# Side-chain substitutions in a nanobody designed against a clostridial DUF1659 protein

The surface covered by this nanobody (VHH) belongs to a DUF1659 domain-containing protein from *Clostridium*. It comprised a patch of β-strand, one face of a helix, and an acidic loop joining the two.

Target sequence: MANSTISKSLLSLKVIVGKDEKGKDKFKKVRIGFLEDGADDSKIYEVSKEIEKFLSYPLGEIVKENTYSIEK

Starting nanobody: EVQLVESGGGVVQPGGSLRLSCAASGSISGLRVTAWYRQAPGKQRELVALISDSGIASSADSVKGRFTISRVNAKDTVYLQMNSLRPEDTALYYCYMLLLGRYSASVYWGQGTLVTVSS

In silico complex, binder last:
Amino acid sequence: MANSTISKSLLSLKVIVGKDEKGKDKFKKVRIGFLEDGADDSKIYEVSKEIEKFLSYPLGEIVKENTYSIEK
Amino acid sequence: EVQLVESGGGVVQPGGSLRLSCAASGSISGLRVTAWYRQAPGKQRELVALISDSGIASSADSVKGRFTISRVNAKDTVYLQMNSLRPEDTALYYCYMLLLGRYSASVYWGQGTLVTVSS
Repeated sequence: MANSTISKSLLSLKVIVGKDEKGKDKFKKVRIGFLEDGADDSKIYEVSKEIEKFLSYPLGEIVKENTYSIEK
Repeated sequence: EVQLVESGGGVVQPGGSLRLSCAASGSISGLRVTAWYRQAPGKQRELVALISDSGIASSADSVKGRFTISRVNAKDTVYLQMNSLRPEDTALYYCYMLLLGRYSASVYWGQGTLVTVSS
């Protein structure tokens, strides 16, 4: 039997850096670092809003990217 | 329970260089964002540079190309290399850490190190 397990979770912030040719928001993804296993989403949100204060651009989206290992 | 200790400040001539260090100690577990701020007399504290755990580094426009933030692997020490210093860079420089653990989000400040750029 094979199972997938999370091997790491990456926190990234998508910031709005302008408009494209059609007037839609243009994003840049900024990788912040790896989250501890089971990190609380409300605390991730809290920290991301603190980081937004340091950015030149408004925060558009908070992204958690999980990498899975598939094992027997 | 994190303590941040800055060092490396001093008096330097315009055009000179300094390297600031921020050493972190205590219980450090989780995602870290470390930054340098500065506060000149009569001005508000402003972000100078930041570095994430992933190594993504950013500098304020006022110092871009002159200041570089970096981190030494395996140790909780962050550096600010300041080149081509100008009198307007004179300020008290603070280390800042944002620490995201499993159930906590915490902010820590150092006490500051003074940089004076004058003839």

Residues are numbered sequentially along each chain, without an antibody numbering scheme. All structures and binding effects described here were computed, and none was measured.

In the starting model, the binder's CDR1 and CDR2 lay against the target strand around Ile32, and CDR1 also reached target Glu36. CDR3 covered the target loop from Leu35 to Asp40 and the helix from Lys43 onward, while framework, CDR2 and CDR3 side chains surrounded target Phe54. Each variant was compared with its parent, the leading design at that point. All substitutions were made in the binder.

## 1. Ser54Gln and Leu100Ile

Combining Ser54Gln in CDR2 with Leu100Ile in CDR3 decreased predicted affinity. Gln54 kept the backbone hydrogen bond to target Ile32, bonded to Arg31 and spread along the strand to Phe34. However, where Leu100 had nestled among target Leu35, Lys43, Ile44 and Val47, isoleucine reached only Val47. That poorer fit may explain the loss, although the two substitutions were not separated.

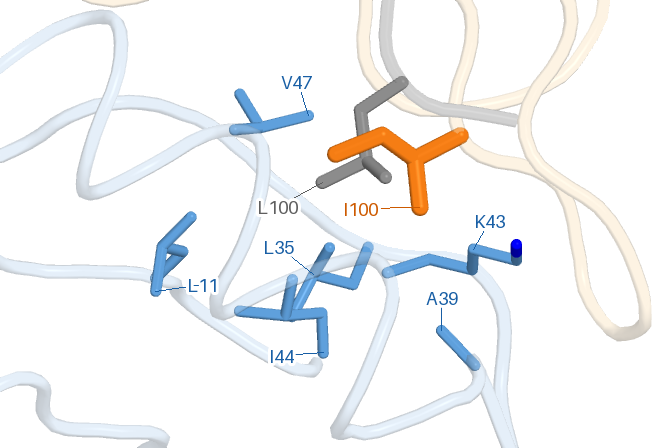
Leu100Ile near target Leu35, Lys43, Ile44 and Val47, with the old side chain gray, the new one orange and target residues blue. In every panel, a dashed line is a polar contact in that particular model; only those that persist from model to model count as bonds in the text.

## 2. Leu100Ser and Arg102Leu

The CDR3 substitutions Leu100Ser and Arg102Leu produced a large predicted loss. The complex could not be modelled reliably, so the new contacts were unknown. In the parent, Leu100 filled a largely nonpolar pocket, and Arg102 hydrogen-bonded to the backbone of target Asp37 and Asp40. The pair removed both hydrophobic bulk and a positive charge beside the acidic loop.

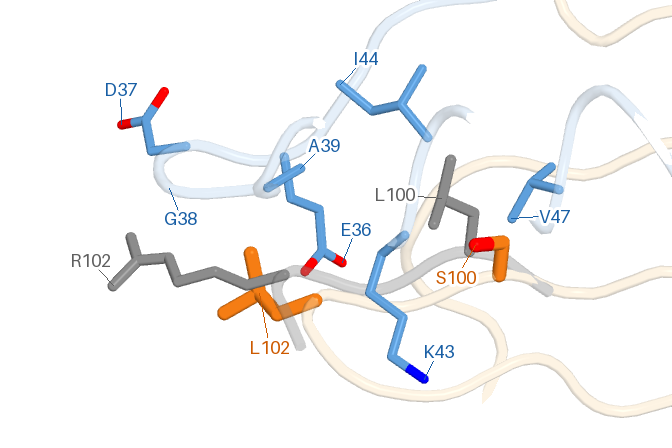
Leu100Ser and Arg102Leu beside target Glu36 to Ala39, Lys43, Ile44 and Val47.

## 3. Gly30His and Tyr96Phe

Gly30His in CDR1, together with Tyr96Phe in CDR3, was computed to be unfavorable. The backbone of Gly30 had bonded to target Glu36, and Tyr96 had rested against target Phe54. With no dependable model of the variant, the cost could not be assigned to either the added histidine bulk or the missing tyrosine hydroxyl.

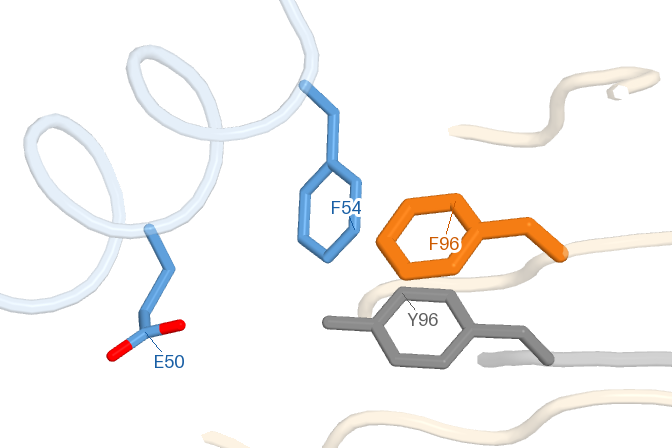
Tyr96Phe beside target Glu50 and Phe54.

## 4. Leu98Ser

Leu98Ser in CDR3 was predicted to diminish binding sharply. Leucine had covered Val47 and Ile51 on the target helix, and the variant's placement was uncertain. A small, polar serine presumably could not shield these nonpolar side chains from water.

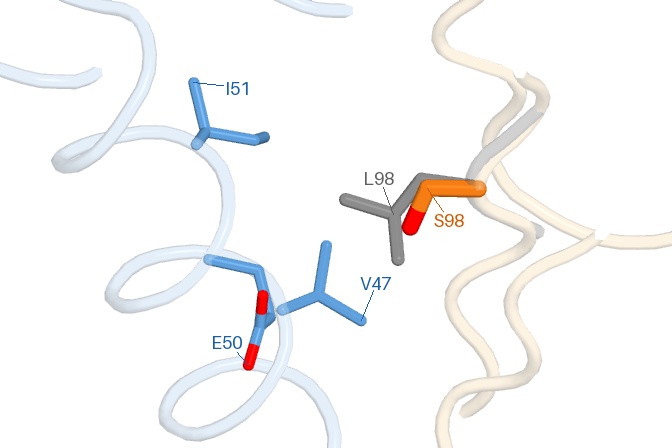
Leu98Ser, with the variant laid onto the parent's pose, near target Val47, Glu50 and Ile51.

## 5. Ser58Lys

With Ser58Lys in CDR2, predicted affinity increased. Serine had made no consistent contact with the target, whereas lysine hydrogen-bonded to target Ser56, just beyond the helix. The longer, flexible side chain apparently bridged a gap at the edge of the interface. This variant became the parent.

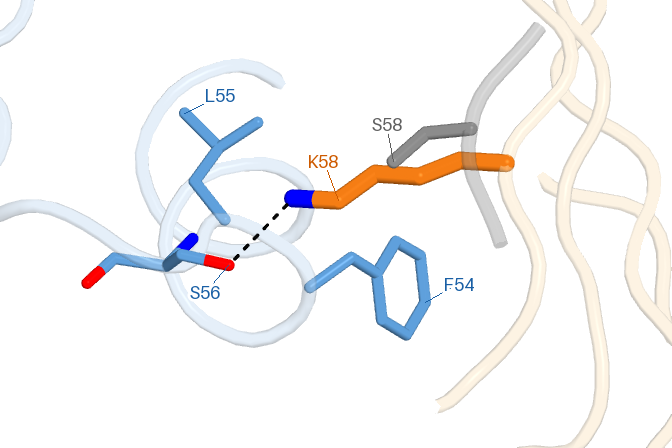
Ser58Lys near target Phe54, Leu55 and Ser56.

## 6. Tyr96Leu and Leu98Ile

Predicted binding was reduced when Tyr96Leu and Leu98Ile were introduced together. Leu96 failed to maintain the tyrosine's contact with target Phe54. In this parent Leu98 touched target Val47 and Glu50, but Ile98 retained only Val47, and the bond from binder Lys58 to target Ser56 also disappeared. Both replacements were hydrophobic, which suggested that shape and reach mattered too.

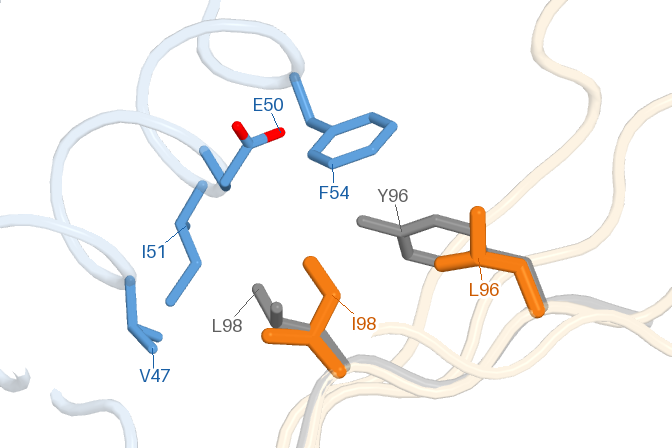
Tyr96Leu and Leu98Ile facing target Val47, Glu50, Ile51 and Phe54.

## 7. Leu98Phe

Leu98Phe alone gave a large predicted loss. The phenyl ring met target Glu50 but no longer Val47, and binder Lys58 lost its hydrogen bond. The rigid ring probably fitted poorly against the helix, so extra hydrophobic bulk was no substitute for the shape of leucine.

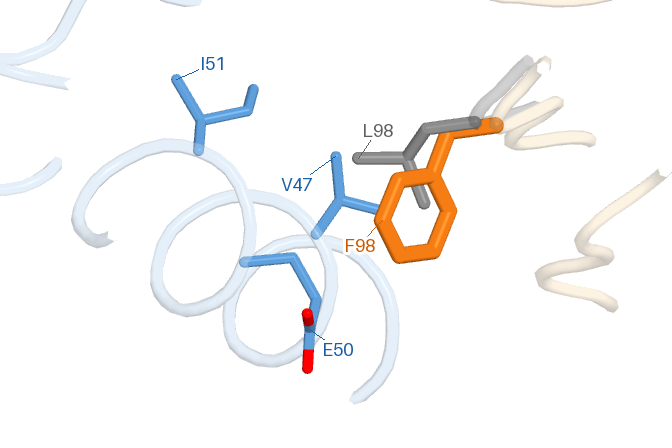
Leu98Phe beside target Val47, Glu50 and Ile51.

## 8. Leu31Met and Tyr96Val

Pairing Leu31Met in CDR1 with Tyr96Val decreased predicted affinity. Methionine preserved the leucine's contacts with target Leu11, Gly33 and Phe34, but not Ile32. Valine appeared too short to reach target Phe54, and the Lys58 bond was again absent. Either substitution could have contributed.

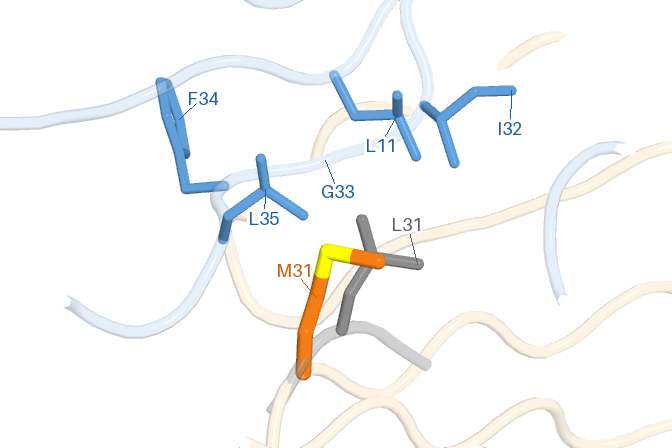
Leu31Met among target Leu11 and Ile32 to Leu35.

## 9. Asp53Pro and Leu100Ile

Asp53Pro in CDR2, combined with Leu100Ile, was computed to be strongly unfavorable. No trustworthy arrangement of the complex emerged. Asp53 had only grazed target Ile32 and Gly33 in the parent, but proline restricts the backbone and lacks an amide hydrogen. It may have disturbed CDR2 along the target strand while isoleucine altered the fit at position 100.

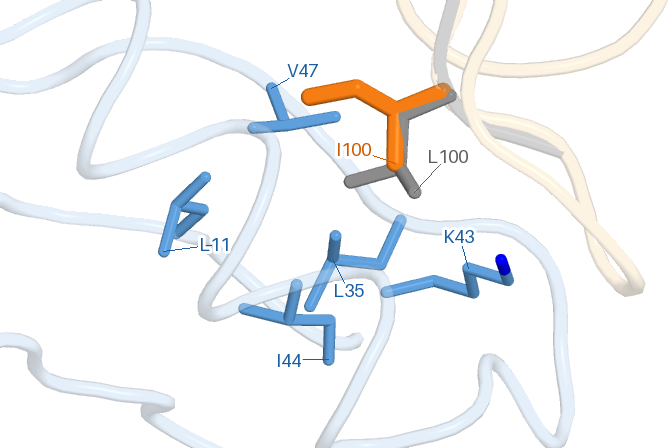
Leu100Ile, with the variant laid onto the parent's pose, near target Leu35, Lys43, Ile44 and Val47.

## 10. Leu100Ser

On its own, Leu100Ser was predicted to diminish binding. Serine remained against target Val47 but gave up Leu35, Lys43 and Ile44. New contacts elsewhere, including binder Leu31 with target Leu35 and binder Leu98 with target Ile51, evidently did not compensate for the vacated pocket. The heavier loss in variant 2 hinted at an additional cost from Arg102Leu, although the parents differed.

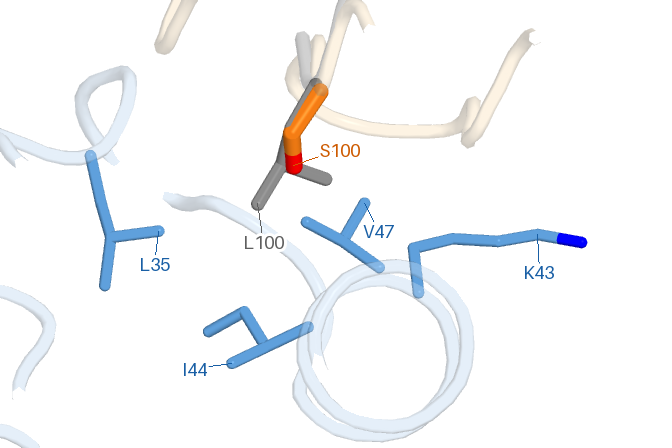
Leu100Ser beside target Leu35, Lys43, Ile44 and Val47.

## 11. Tyr96Ala and Tyr103Phe

A large predicted loss followed the CDR3 substitutions Tyr96Ala and Tyr103Phe. Alanine made no lasting target contact, and the Lys58 bond was lost. Phe103, like the tyrosine before it, only brushed target Asp40 and Lys43, now also skimming Gly38. Removing the ring beside target Phe54 seemed the likelier cause, but it was not isolated.

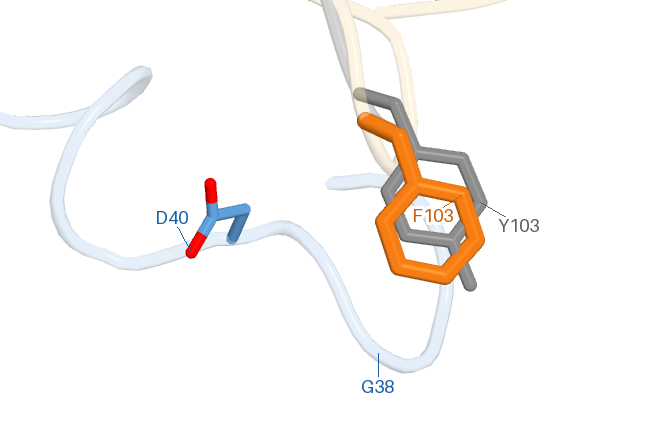
Tyr103Phe near target Gly38 and Asp40.

## 12. Asp53Glu and Leu100Pro

Predicted affinity decreased steeply with Asp53Glu and Leu100Pro. The binder could not be positioned with confidence. Glutamate kept the charge at a position that lay lightly against the target strand, whereas proline both removed the pocket-filling leucine and constrained CDR3. The latter was the more drastic chemical change, though its share of the loss was unknown.

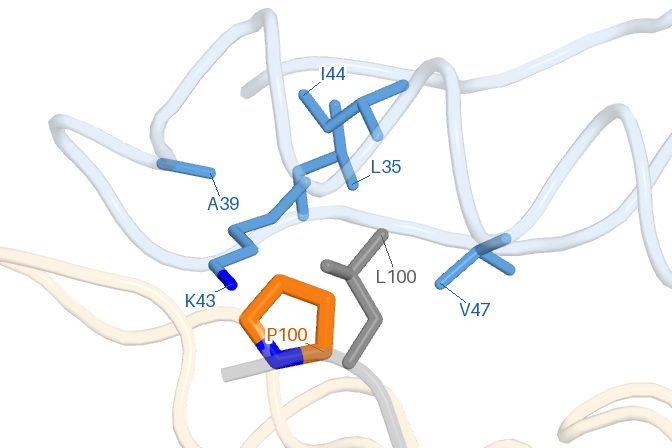
Leu100Pro near target Leu35, Ala39, Lys43, Ile44 and Val47.

## 13. Ser54Asp

Ser54Asp left predicted binding essentially unchanged. Aspartate retained the backbone hydrogen bond to target Ile32 and added a salt bridge with target Arg31. Exposed salt bridges often contribute little because both charges must shed water, which may have been the case here. The substitution was not carried forward.

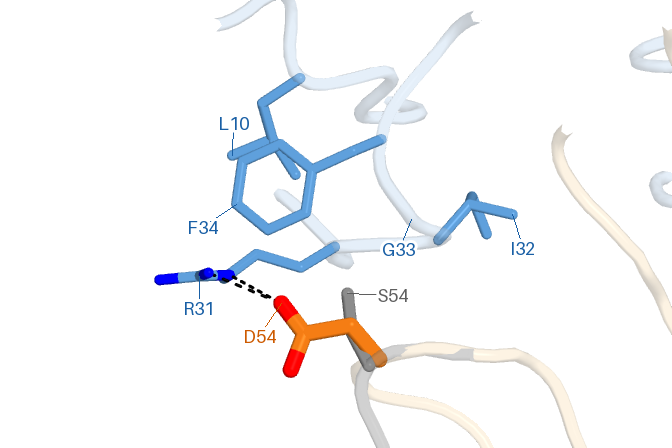
Ser54Asp beside target Arg31 to Phe34.

## 14. Leu98Phe and Ala105Ile

Together, Leu98Phe and Ala105Ile in CDR3 were computed to be unfavorable. This time Phe98 touched target Val47 and lost Glu50. Ile105 extended the alanine's contact with target Lys43 to Glu46 and Val47. The loss was milder than for Leu98Phe alone in the same parent, suggesting that the added coverage of the helix partly compensated.

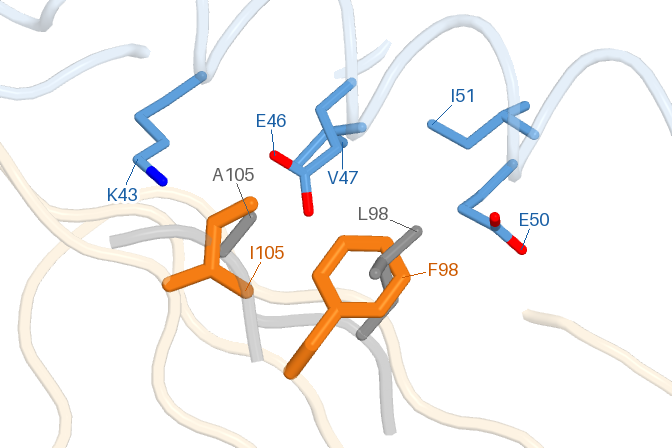
Leu98Phe and Ala105Ile along target Lys43, Glu46, Val47, Glu50 and Ile51.

## 15. Arg102Lys

Predicted affinity was about the same after Arg102Lys. Lysine lost the hydrogen bond to the backbone of target Asp37, but stayed against Gly38 and kept the main-chain bond with Asp40. The Asp37 bond therefore seemed dispensable, at least while a long, positive side chain lay beside the acidic loop. The parent kept its arginine.

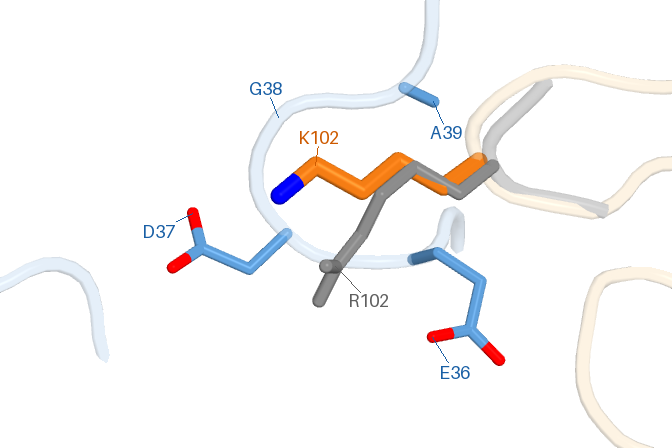
Arg102Lys beside target Glu36, Asp37, Gly38 and Ala39.

## 16. Tyr96Ile

Tyr96Ile reduced predicted binding. Isoleucine did not hold the contact with target Phe54, and binder Lys58 and Leu98 lost their contacts with target Ser56 and Val47, respectively. This single substitution supported the inference that tyrosine helped seat the binder along the helix in a way that smaller aliphatic residues could not.

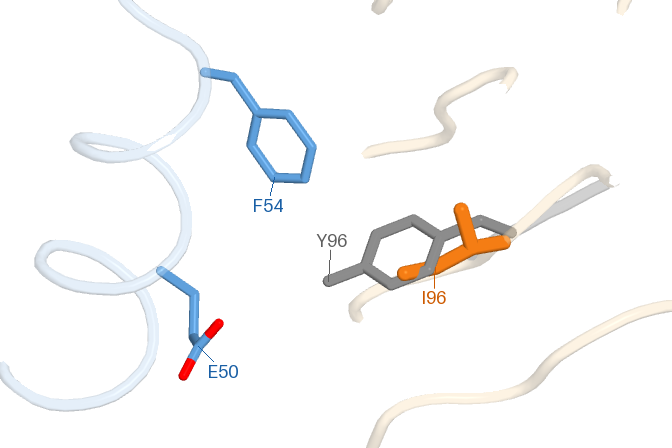
Tyr96Ile near target Glu50 and Phe54.

## 17. Leu100Ala and Gly101Pro

The adjacent CDR3 substitutions Leu100Ala and Gly101Pro caused a large predicted loss. The model was too uncertain to define new contacts. Alanine would leave much of the leucine's pocket empty, while proline would stiffen the backbone where Gly101 had passed close to target Glu36 and Ala39. Either effect could have unsettled CDR3.

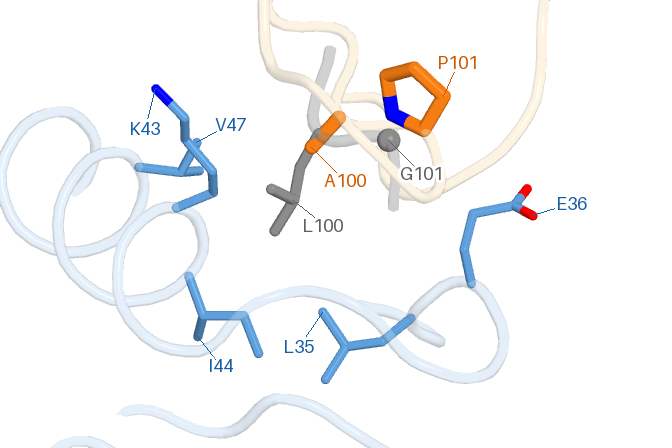
Leu100Ala and Gly101Pro, with the variant laid onto the parent's pose, near target Leu35, Glu36, Lys43, Ile44 and Val47.

## 18. Ser52Leu and Gly101Arg

Ser52Leu in CDR2, together with Gly101Arg, was predicted to boost binding greatly. Leu52 gave up the serine's hydrogen bond to the backbone of target Ile32 but stayed against that residue, offering it more nonpolar surface. Arg101, like glycine, made only marginal contact with target Glu36 and Ala39, although its charge may have complemented the acidic loop.

Elsewhere, binder Ser54 gained a bond to the backbone of target Arg31 and contact with Ile32, and Arg102 gained a backbone bond to target Glu36. Binder Gly30, Tyr37 and Ile56 lost contacts with target Glu36, Phe54 and Val30, respectively. These shifts did not clearly explain the size of the gain, and neither substitution was tested alone. Both were carried forward into the new parent.

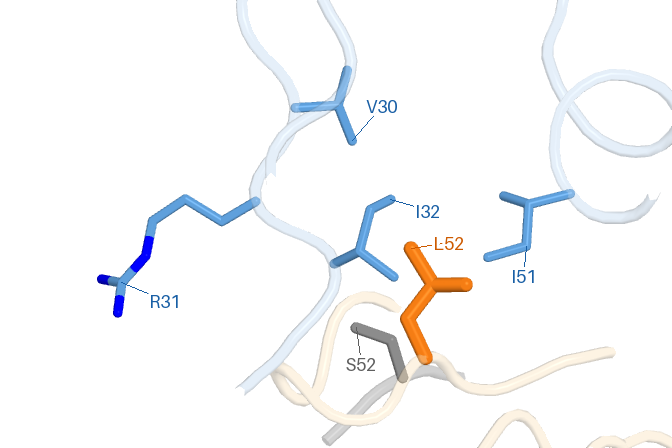
Ser52Leu beside target Val30, Arg31, Ile32 and Ile51.

## 19. Leu100Ile

Introduced alone, Leu100Ile decreased predicted affinity. Isoleucine kept target Leu35 and Val47 but lost Lys43 and Ile44. Binder Ala105 picked up contact with Lys43, while Arg102 lost target Ala39. Because the two isomers differ only in branching, leucine probably reached further into the pocket by branching farther from the backbone.

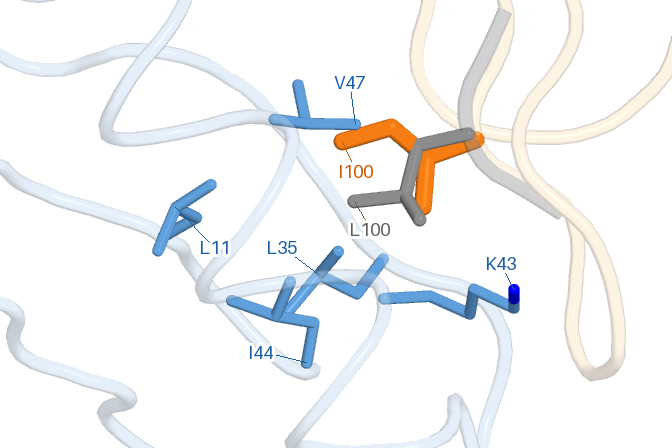
Leu100Ile among target Leu11, Leu35, Lys43, Ile44 and Val47.

## The final design and the requirements of the target

The best design was variant 18, carrying Ser52Leu, Ser58Lys and Gly101Arg. Its predicted binding was greatly improved over the starting nanobody, and its interface was modelled with confidence.

Final sequence: EVQLVESGGGVVQPGGSLRLSCAASGSISGLRVTAWYRQAPGKQRELVALILDSGIAKSADSVKGRFTISRVNAKDTVYLQMNSLRPEDTALYYCYMLLLRRYSASVYWGQGTLVTVSS

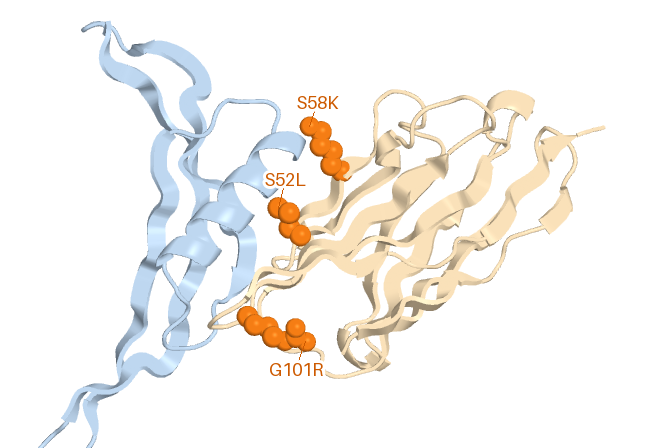
The final complex, with the target pale blue, the binder pale orange and the side chains at Ser52Leu, Ser58Lys and Gly101Arg as orange spheres.

Along the target helix, the predictions favored closely fitting hydrophobic side chains: binder Leu100 among target Leu35, Lys43, Ile44 and Val47, and binder Leu98 against Val47. Binder Val33 covered target Ile51, while Leu47 and Leu50 flanked target Phe54, though these were never varied. Tyrosine remained preferred at binder position 96, even though it was not among the final model's contacts.

Against the target strand, the favored design placed binder Leu31 and Leu52 at target Ile32, with backbone hydrogen bonds from positions 53 and 54. Position 54 accepted serine or aspartate. At the edges, the predictions favored long, positive side chains: Lys58 reaching target Ser56, and arginine or lysine at position 102 beside the acidic loop. Leu52 and Arg101 were supported only as a pair.

The predictions argued against shrinking or reshaping the leucines at positions 98 and 100, and against aliphatic residues at position 96. Prolines at positions 53, 100 and 101 also appeared best avoided, although each was tested only alongside another substitution.